# Side-chain replacements in a minibinder for an Acinetobacter lipocalin-like protein

A protein surface that mixes oily and charged groups poses an awkward chemical problem. Covering its nonpolar side chains is favorable, but doing so can strip water from polar neighbors, which then need new partners. The site considered here, on a lipocalin-like domain-containing protein from Acinetobacter, is such a mixture, spread over helices, strands and loops.

Target sequence: MYKKTYSFLGGALLVALMTQSFAHAVEIDTSAITGEWECTQVIKNNNVIIKSNDQYYENGTYFSDSKIQFGNEKKTIHTSMKTKSAWALDQDQMLVFTKTKLLKVDSDDKTYEQALKKEYEQYPNAAAQIAALSKNKMILQVMKPFKVVEPIECMKK

Starting minibinder, 85 residues: DDPKDEEAKKAAERAMAYAVQYGGFTLALIIKAQIRLMYKTLEDDLAKTKDEEERKKLREKFQAKLKKHAKSLDELLANRGPEFQ

Co-folded model of the target and the binder:
């Protein structure tokens, strides 16, 4: 019955608890996101490992310094990138990245490197759902431009 | 110019064409690069292998992995947003 807390409040309940729960979803405080995070994403089916140092500034600036590894059992391609974006929380509590610029890229695969440069010119925006957020941990799931089911697991520095 | 080697090359080219058709996103670009690497690895392994049964096993392993990547790309594209329909 309490799963419908604000719709079932016909009985007298503790004012602080029921008053707080009946009208609002929990809002994420942007101060919980600001700072420096070490993030990892593993896409096992494609043997992709992405590790990054992600910095969220209170003024809405975001920097990422990432290393991407992918390949097969015989060869691994290493790529490093630095990006800058604007970041914000939207009204659905989705983390939105806009106006992304690729500041630096270096890859063992130069065809892939050139394609990355082109991608950021055409698709500078992304969005991720915050699946979990605590003092030291943030879990993100990329939703745009495409949903990526493998989570990004971040630990605060 | 082994006809089985040409079949493997054509399969890799078709998989890369799928990725290019829906290109412009990072994971699809990685999948394209992985397919290119897989084909290069097959070429190198075949150049070092003379036994026909071992060569057959190399091609079969390549085709199985290529089908897995094609399935992964199909799944990714099914999740795209309305702006890419």
């Amino acid at each position: 019955m309490y799963k419908k807390t604000y719709s079932f409040l016909g009985g007298a309940l503790l004012v602080a608890l029921m008053t707080q729960s009946f009208a609002h979803a929990v809002e994420i405080d942007t101060s919980a996101i600001t700072g420096e995070w070490e993030c990892t994403q593993v896409i096992k089916n494609n043997n992709v490992i992405i590790k990054s140092n992600d910095q969220y500034y209170e003024n809405g600036t975001y920097f990422s310094d990432s290393k991407i590894q992918f390949g097969n059992e015989k060869k691994t391609i290493h790529t490093s990138m630095k990006t800058k974006s604007a970041w914000a929380l939207d009204q659905d509590q989705m983390l939105v990245f806009t106006k992304t610029k690729l500041l630096k890229v270096d890859s063992d695969d130069k065809t892939y490197e050139q394609a990355l440069k082109k991608e950021y010119e055409q698709y500078p925006n992304a969005a991720a759902q915050i699946a979990a957020l605590s003092k030291n941990k943030m879990i993100l799931q990329v939703m745009k431009p495409f949903k990526v089911v493998e989570p990004i697991e971040c630990m605060k520095k | 110019d082994d006809p089985k080697d040409e079949e493997a090359k054509k399969a890799a080219e078709r998989a890369m064409a799928y990725a290019v058709q829906y290109g412009g996103f990072t994971l699809a670009l990685i999948i394209k690069a992985q397919i290119r690497l897989m084909y290069k690895t097959l070429e190198d392994d075949l150049a070092k292998t003379k036994d026909e049964e071992e060569r057959k096993k190399l091609r079969e392993k390549f085709q199985a992995k290529l089908k897995k990547h094609a399935k992964s790309l199909d799944e990714l594209l099914a999740n795209r947003g309305p702006e890419f329909q």

All structures and outcomes below come from computational prediction rather than measurement, so real binding may differ. Each trial makes one or more replacements in the parent, the best design so far, and is compared with it. Replacements always refer to the binder.

## Trial 1: L37R

Replacing Leu37 in helix 2 with arginine leaves the score about level with the parent's. A branched hydrocarbon gives way to a long, positively charged side chain. Neither design is placed reliably on the target, so there are no contacts to interpret, and Leu37 stays.

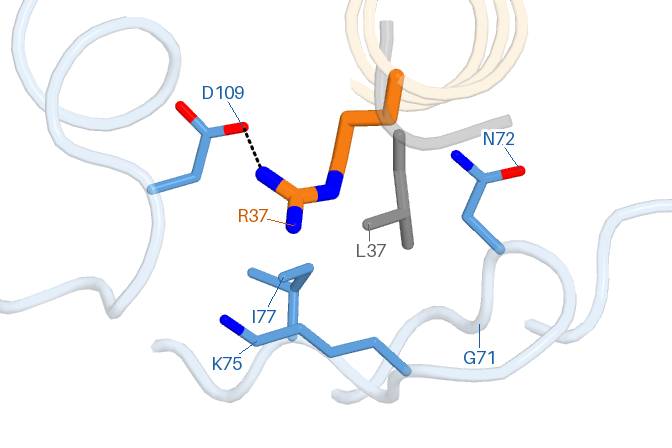
L37R near target Gly71, Asn72, Lys75, Ile77 and Asp109, with the old side chain in gray, the new one in orange and target residues in blue. Each close-up shows one of several predicted models, with close polar atoms joined by dashes; a bond that most other predictions lack is treated as absent in the text.

## Trial 2: H69E/R80M

His69 in helix 3 becomes glutamate and loop residue Arg80 becomes methionine, with a neutral predicted effect. Both replacements shift the binder's charge in the negative direction, but its position on the target remains uncertain. Neither is carried forward.

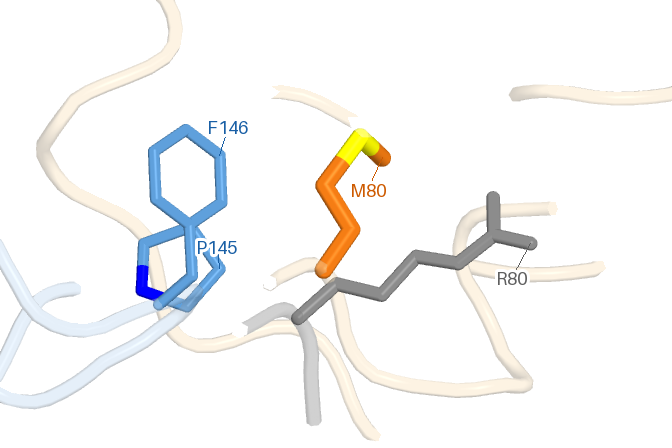
R80M with target Pro145 and Phe146.

## Trial 3: H69Y

With tyrosine in place of His69, the design scores much like the parent. Tyrosine gives helix 3 a larger aromatic ring and a hydroxyl group, yet no dependable binding arrangement emerges. His69 is retained.

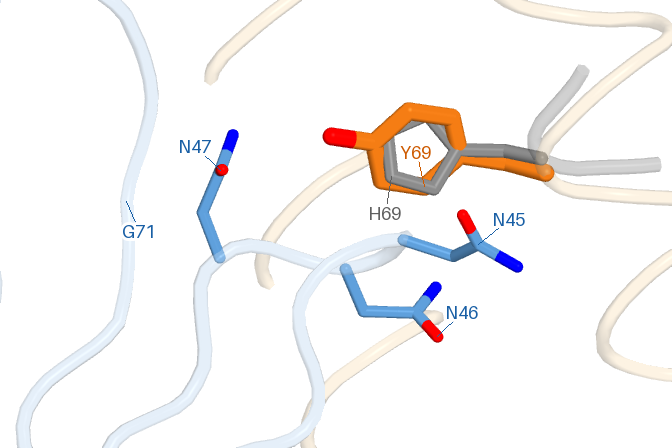
H69Y with target Asn45, Asn46, Asn47 and Gly71.

## Trial 4: T26L

Changing Thr26 in helix 2 to leucine makes no appreciable difference to the score. The parent has no trustworthy placement from which to read threonine's contacts, whereas the modelled leucine rests against target Ile68 and Met81. Pairing these nonpolar side chains is chemically reasonable, but a plausible contact need not improve the design as a whole. The parent keeps Thr26.

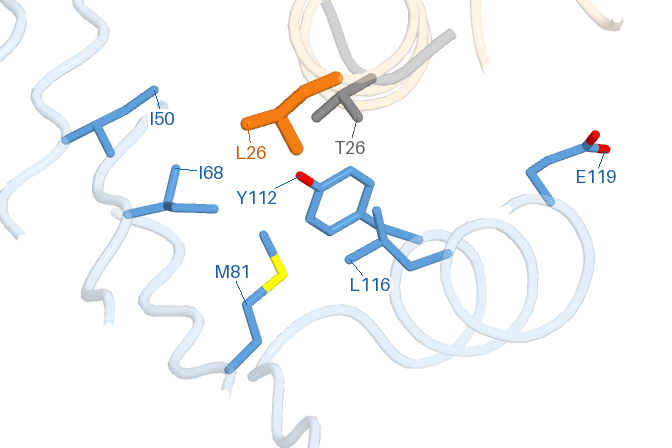
T26L amid target Ile50, Ile68, Met81, Tyr112, Leu116 and Glu119.

## Trial 5: G24S/I31K

Serine replaces loop residue Gly24, lysine replaces Ile31 in helix 2, and the predicted effect is negative. With neither complex reliably modelled, contacts cannot explain why. Losing glycine may restrict the loop, or lysine may put a charge where a nonpolar group is preferred. The trial cannot separate these possibilities, and both replacements are dropped.

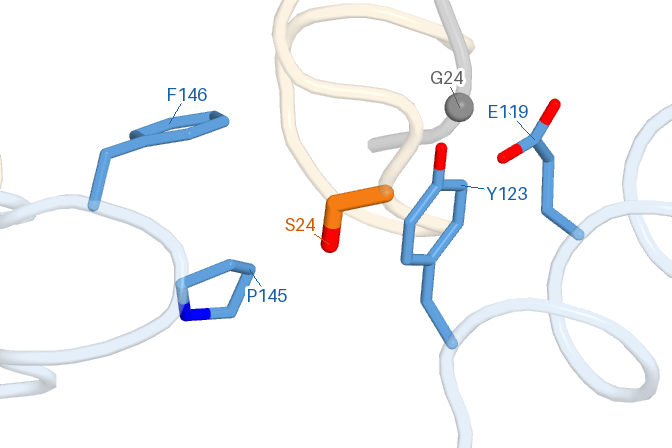
G24S with target Glu119, Tyr123, Pro145 and Phe146.

## Trial 6: I30L

Exchanging Ile30 in helix 2 for leucine has essentially no predicted effect. The two are isomers, so the replacement moves a branch point while preserving size and nonpolar character. How the binder sits on the target is still unresolved, and Ile30 remains.

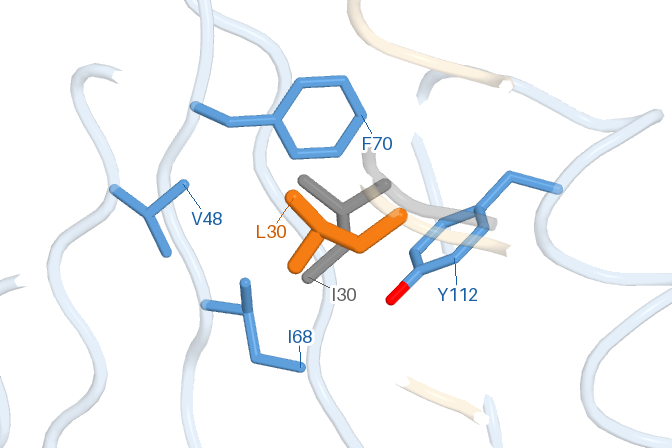
I30L with target Val48, Ile68, Phe70 and Tyr112.

## Trial 7: L27M

Methionine in place of Leu27, also in helix 2, scores on a par with the parent. It is unbranched and more flexible than leucine, though still nonpolar. Neither version yields a well-defined complex, and the replacement is not kept.

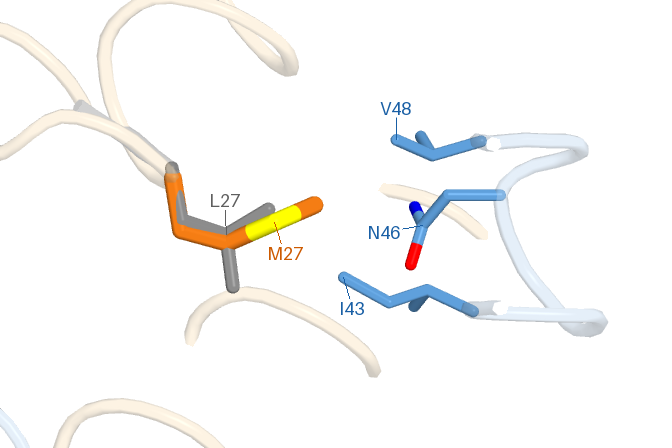
L27M with target Ile43, Asn46 and Val48.

## Trial 8: M38D

Replacing Met38 in helix 2 with aspartate is predicted to strengthen binding greatly. Where the parent had no settled placement, Asp38 now forms a hydrogen bond with target Asn72. A short carboxylate suits an asparagine amide, and it may help fix the helix against this polar part of the site. Removing the oily methionine could also contribute.

Asp38 lies close to target Glu73, another negative charge, but any repulsion is evidently outweighed. The M38D design becomes the parent.

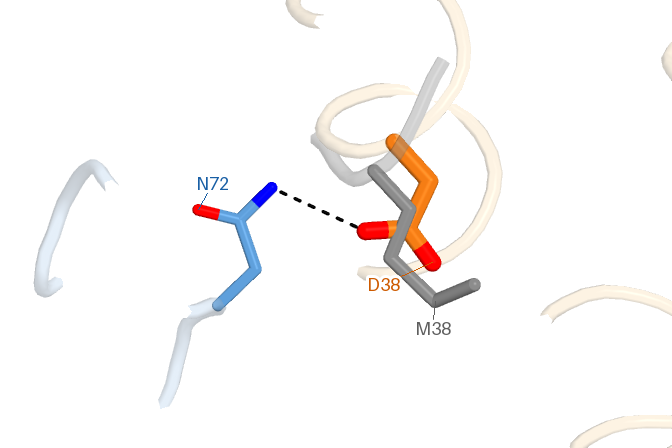
M38D with target Asn72.

## Trial 9: D45A

Trimming Asp45 in helix 2 to alanine leaves predicted binding about the same. The aspartate forms a salt bridge with target Lys74, while alanine has no consistent partner on the target. Salt bridges can be worth little when water solvates the separate charges well, and alanine's preference for helices may offset a small loss. The parent keeps Asp45.

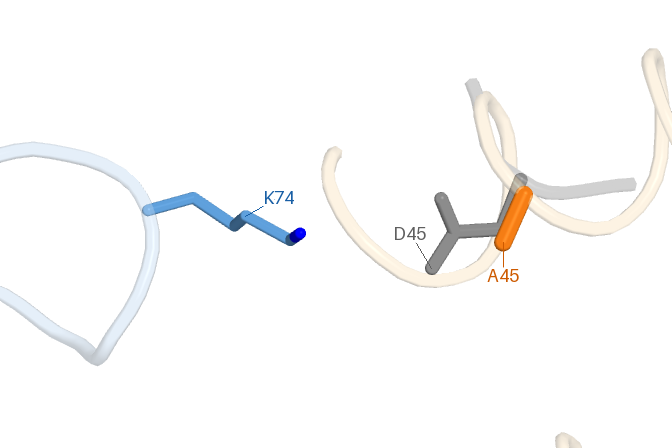
D45A with target Lys74.

## Trial 10: F25S

When serine replaces Phe25, in the loop leading into helix 2, the modelled interface improves markedly. Phenylalanine lies against target Phe146 and Val148. Serine gives up Val148, still touches Phe146, and gains a backbone hydrogen bond to target Glu119.

The change spreads. Binder Tyr22 gains a backbone hydrogen bond to target Tyr123 and settles against target Phe146, while binder Ile31 takes over from Leu27 in contacting target Asn46. A reasonable inference is that the bulky ring keeps the loop from seating, and that a small side chain lets the main chain reach its partners. F25S joins M38D in the parent.

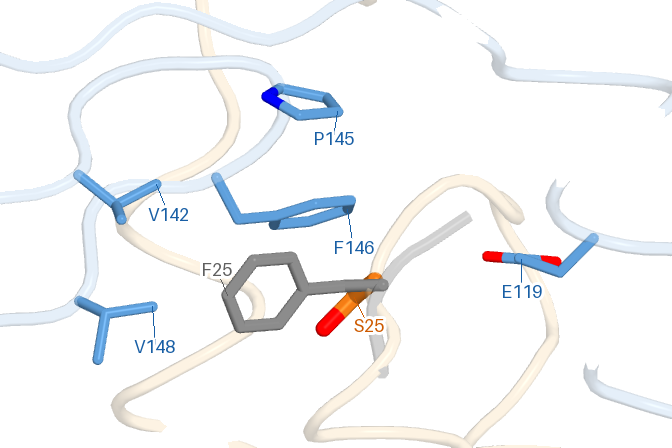
F25S with target Glu119, Val142, Pro145, Phe146 and Val148.

## Trial 11: G23E

Glutamate in place of Gly23, in the same loop, scores far below the parent. Glycine only grazes target Glu119, Tyr123 and Phe146. Glutamate lies against Tyr123 and hydrogen bonds to it, and binder Phe84 picks up a contact with target Met143. Meanwhile, binder Tyr22 loses its backbone hydrogen bond to target Tyr123, and binder Ile31 and Leu77 part from target Asn46 and Phe146, respectively.

This exchange of contacts does not by itself establish the cause. The loop may depend on glycine's small size and backbone freedom, or the new charge may be unwelcome near target Glu119. Gly23 stays.

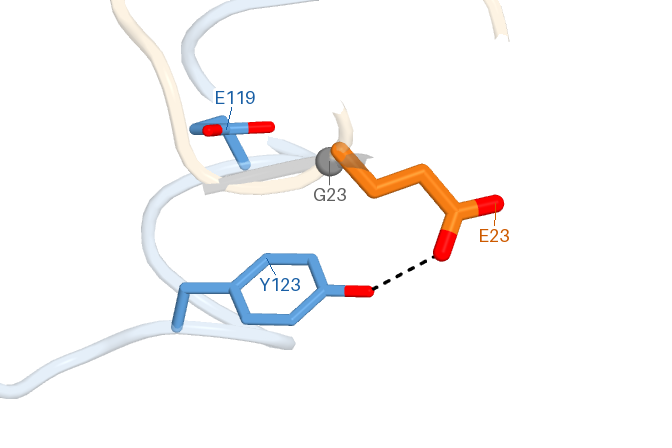
G23E with target Glu119 and Tyr123.

## Trial 12: V20D

The predicted effect of changing Val20 in helix 1 to aspartate is neutral. Neither side chain engages the target consistently. Elsewhere, binder Leu27 regains target Asn46, while the binder's Tyr22, Ile31 and Leu77 lose the same contacts as in trial 11. Since those losses are tolerated here, the penalty for G23E more likely arises at position 23 itself. V20D is not carried forward.

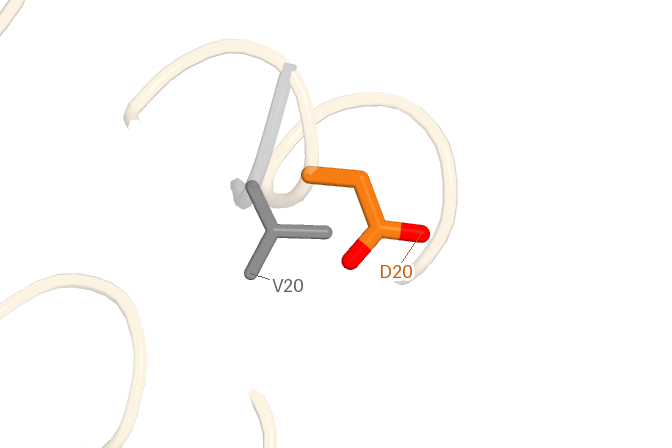
V20D, with no target residue near enough to be drawn.

## Trial 13: G81D/F84W

In the binder's C-terminal loop, Gly81 becomes aspartate and Phe84 becomes tryptophan, and the pair scores above the parent. Asp81 preserves glycine's main-chain hydrogen bond with the backbone of target Pro145, and adds packing and a salt bridge with target Lys144. Phe84 touches only target Pro145, whereas Trp84 also covers target Asn125, Ala126, Ala127 and Lys144 and hydrogen bonds to the Asn125 backbone.

Aspartate complements the lysine's charge, and tryptophan offers a broader ring system with an NH donor. Either or both could account for the gain. They enter the parent together.

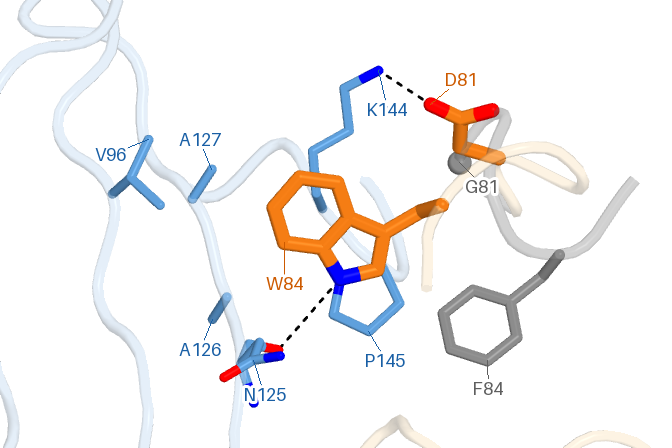
G81D/F84W, with the old binder laid onto the new pose, near target Val96, Asn125, Ala126, Ala127, Lys144 and Pro145.

## Trial 14: G24R/S25R

Arginine replaces both Gly24 and Ser25 in the loop before helix 2, and the modelled interface deteriorates sharply. In the parent, both residues make backbone hydrogen bonds to target Glu119. Arg24 trades that bond for packing and a hydrogen bond with target Tyr123. Arg25 keeps its bond and its contact with target Phe146, and also reaches target Pro145.

Binder Lys68 gains a hydrogen bond to the backbone of target Asn45, but binder Tyr22 loses its bond to target Tyr123, and binder Thr26 and Ile31 separate from target Tyr120 and Asn46, respectively. Adjacent large, positive side chains probably disturb a closely fitted loop, although neither can be blamed alone. The parent is unchanged.

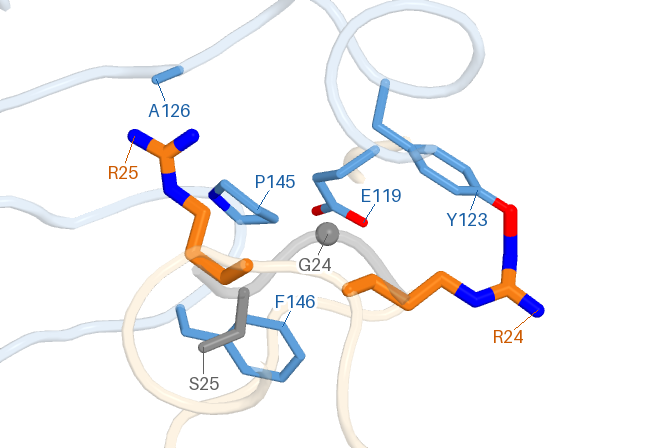
G24R/S25R with target Glu119, Tyr123, Ala126, Pro145 and Phe146.

## Trial 15: K48E

Turning Lys48 of helix 2 into glutamate hardly moves the score. Neither residue has a lasting contact with the target, which probably explains why reversing the charge is tolerated. Binder Thr26 loses its contact with target Tyr120 at no evident cost. Lys48 is retained.

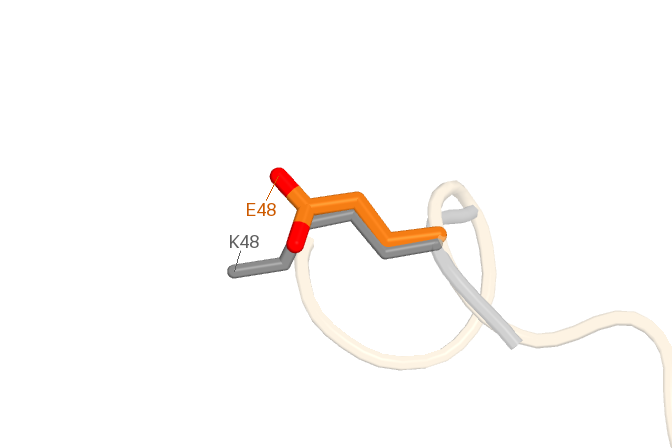
K48E, with no target residue close enough to appear.

## Trial 16: Q85R

Arginine in place of the C-terminal Gln85 is predicted neither to strengthen nor to weaken binding appreciably. Both residues merely brush target Asn125, so the added charge seems to find no useful partner. Gln85 stays.

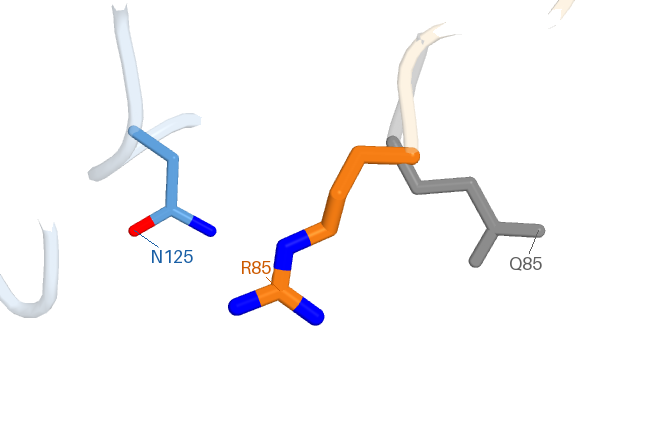
Q85R with target Asn125.

## The resulting design: F25S/M38D/G81D/F84W

The best design overall carries F25S/M38D/G81D/F84W. It scores far above the start, and its interface is predicted with confidence.

Final sequence: DDPKDEEAKKAAERAMAYAVQYGGSTLALIIKAQIRLDYKTLEDDLAKTKDEEERKKLREKFQAKLKKHAKSLDELLANRDPEWQ

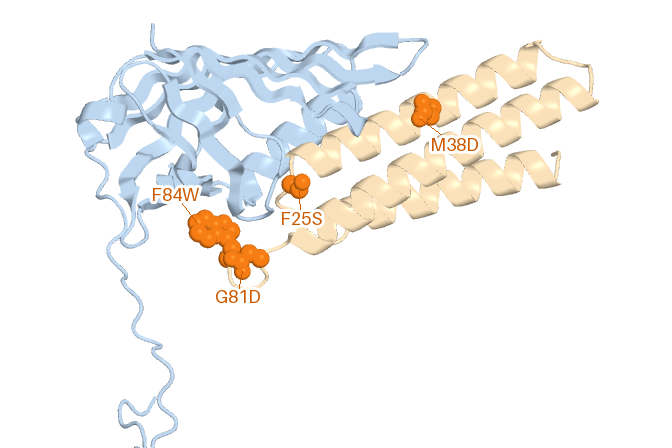
The whole final complex, with the target in pale blue, the binder in pale orange and side chains that differ from the start as orange spheres.

## What this target wants from a binder

The predictions favor a helix 2 that begins largely nonpolar and turns polar farther along. Binder Leu29, Ile30 and Ala33 together cover a patch that includes target Phe70, Tyr112 and Leu116. Beyond them, binder Gln34 hydrogen bonds to the target backbone at Asn46 and Gly71, and binder Arg36 pairs with target Asp109. Binder Asp38 and Thr41 hydrogen bond to target Asn72, with aspartate strongly favored over methionine at position 38.

From helix 3, binder Lys61 and Lys65 form salt bridges with target Glu73, perhaps easing its repulsion of binder Asp38, while binder Leu76 and Leu77 lie against target Phe146. Apart from position 38, these helical preferences rest on modelled contacts, since neutral trials on an unreliably placed parent say little about what the final interface tolerates.

In the loop before helix 2, the predictions favor small residues: glycine at 23 and 24 and serine at 25, with backbone hydrogen bonds from the loop to target Glu119 and Tyr123. Bulky or charged side chains at these positions are best avoided, even when they add contacts. The C-terminal loop accommodates larger groups, and there the favored combination is an acidic residue at 81 beside target Lys144 and tryptophan at 84 across target Asn125 to Ala127. The replacements tried at binder positions 20, 45, 48 and 85 offer no predicted benefit.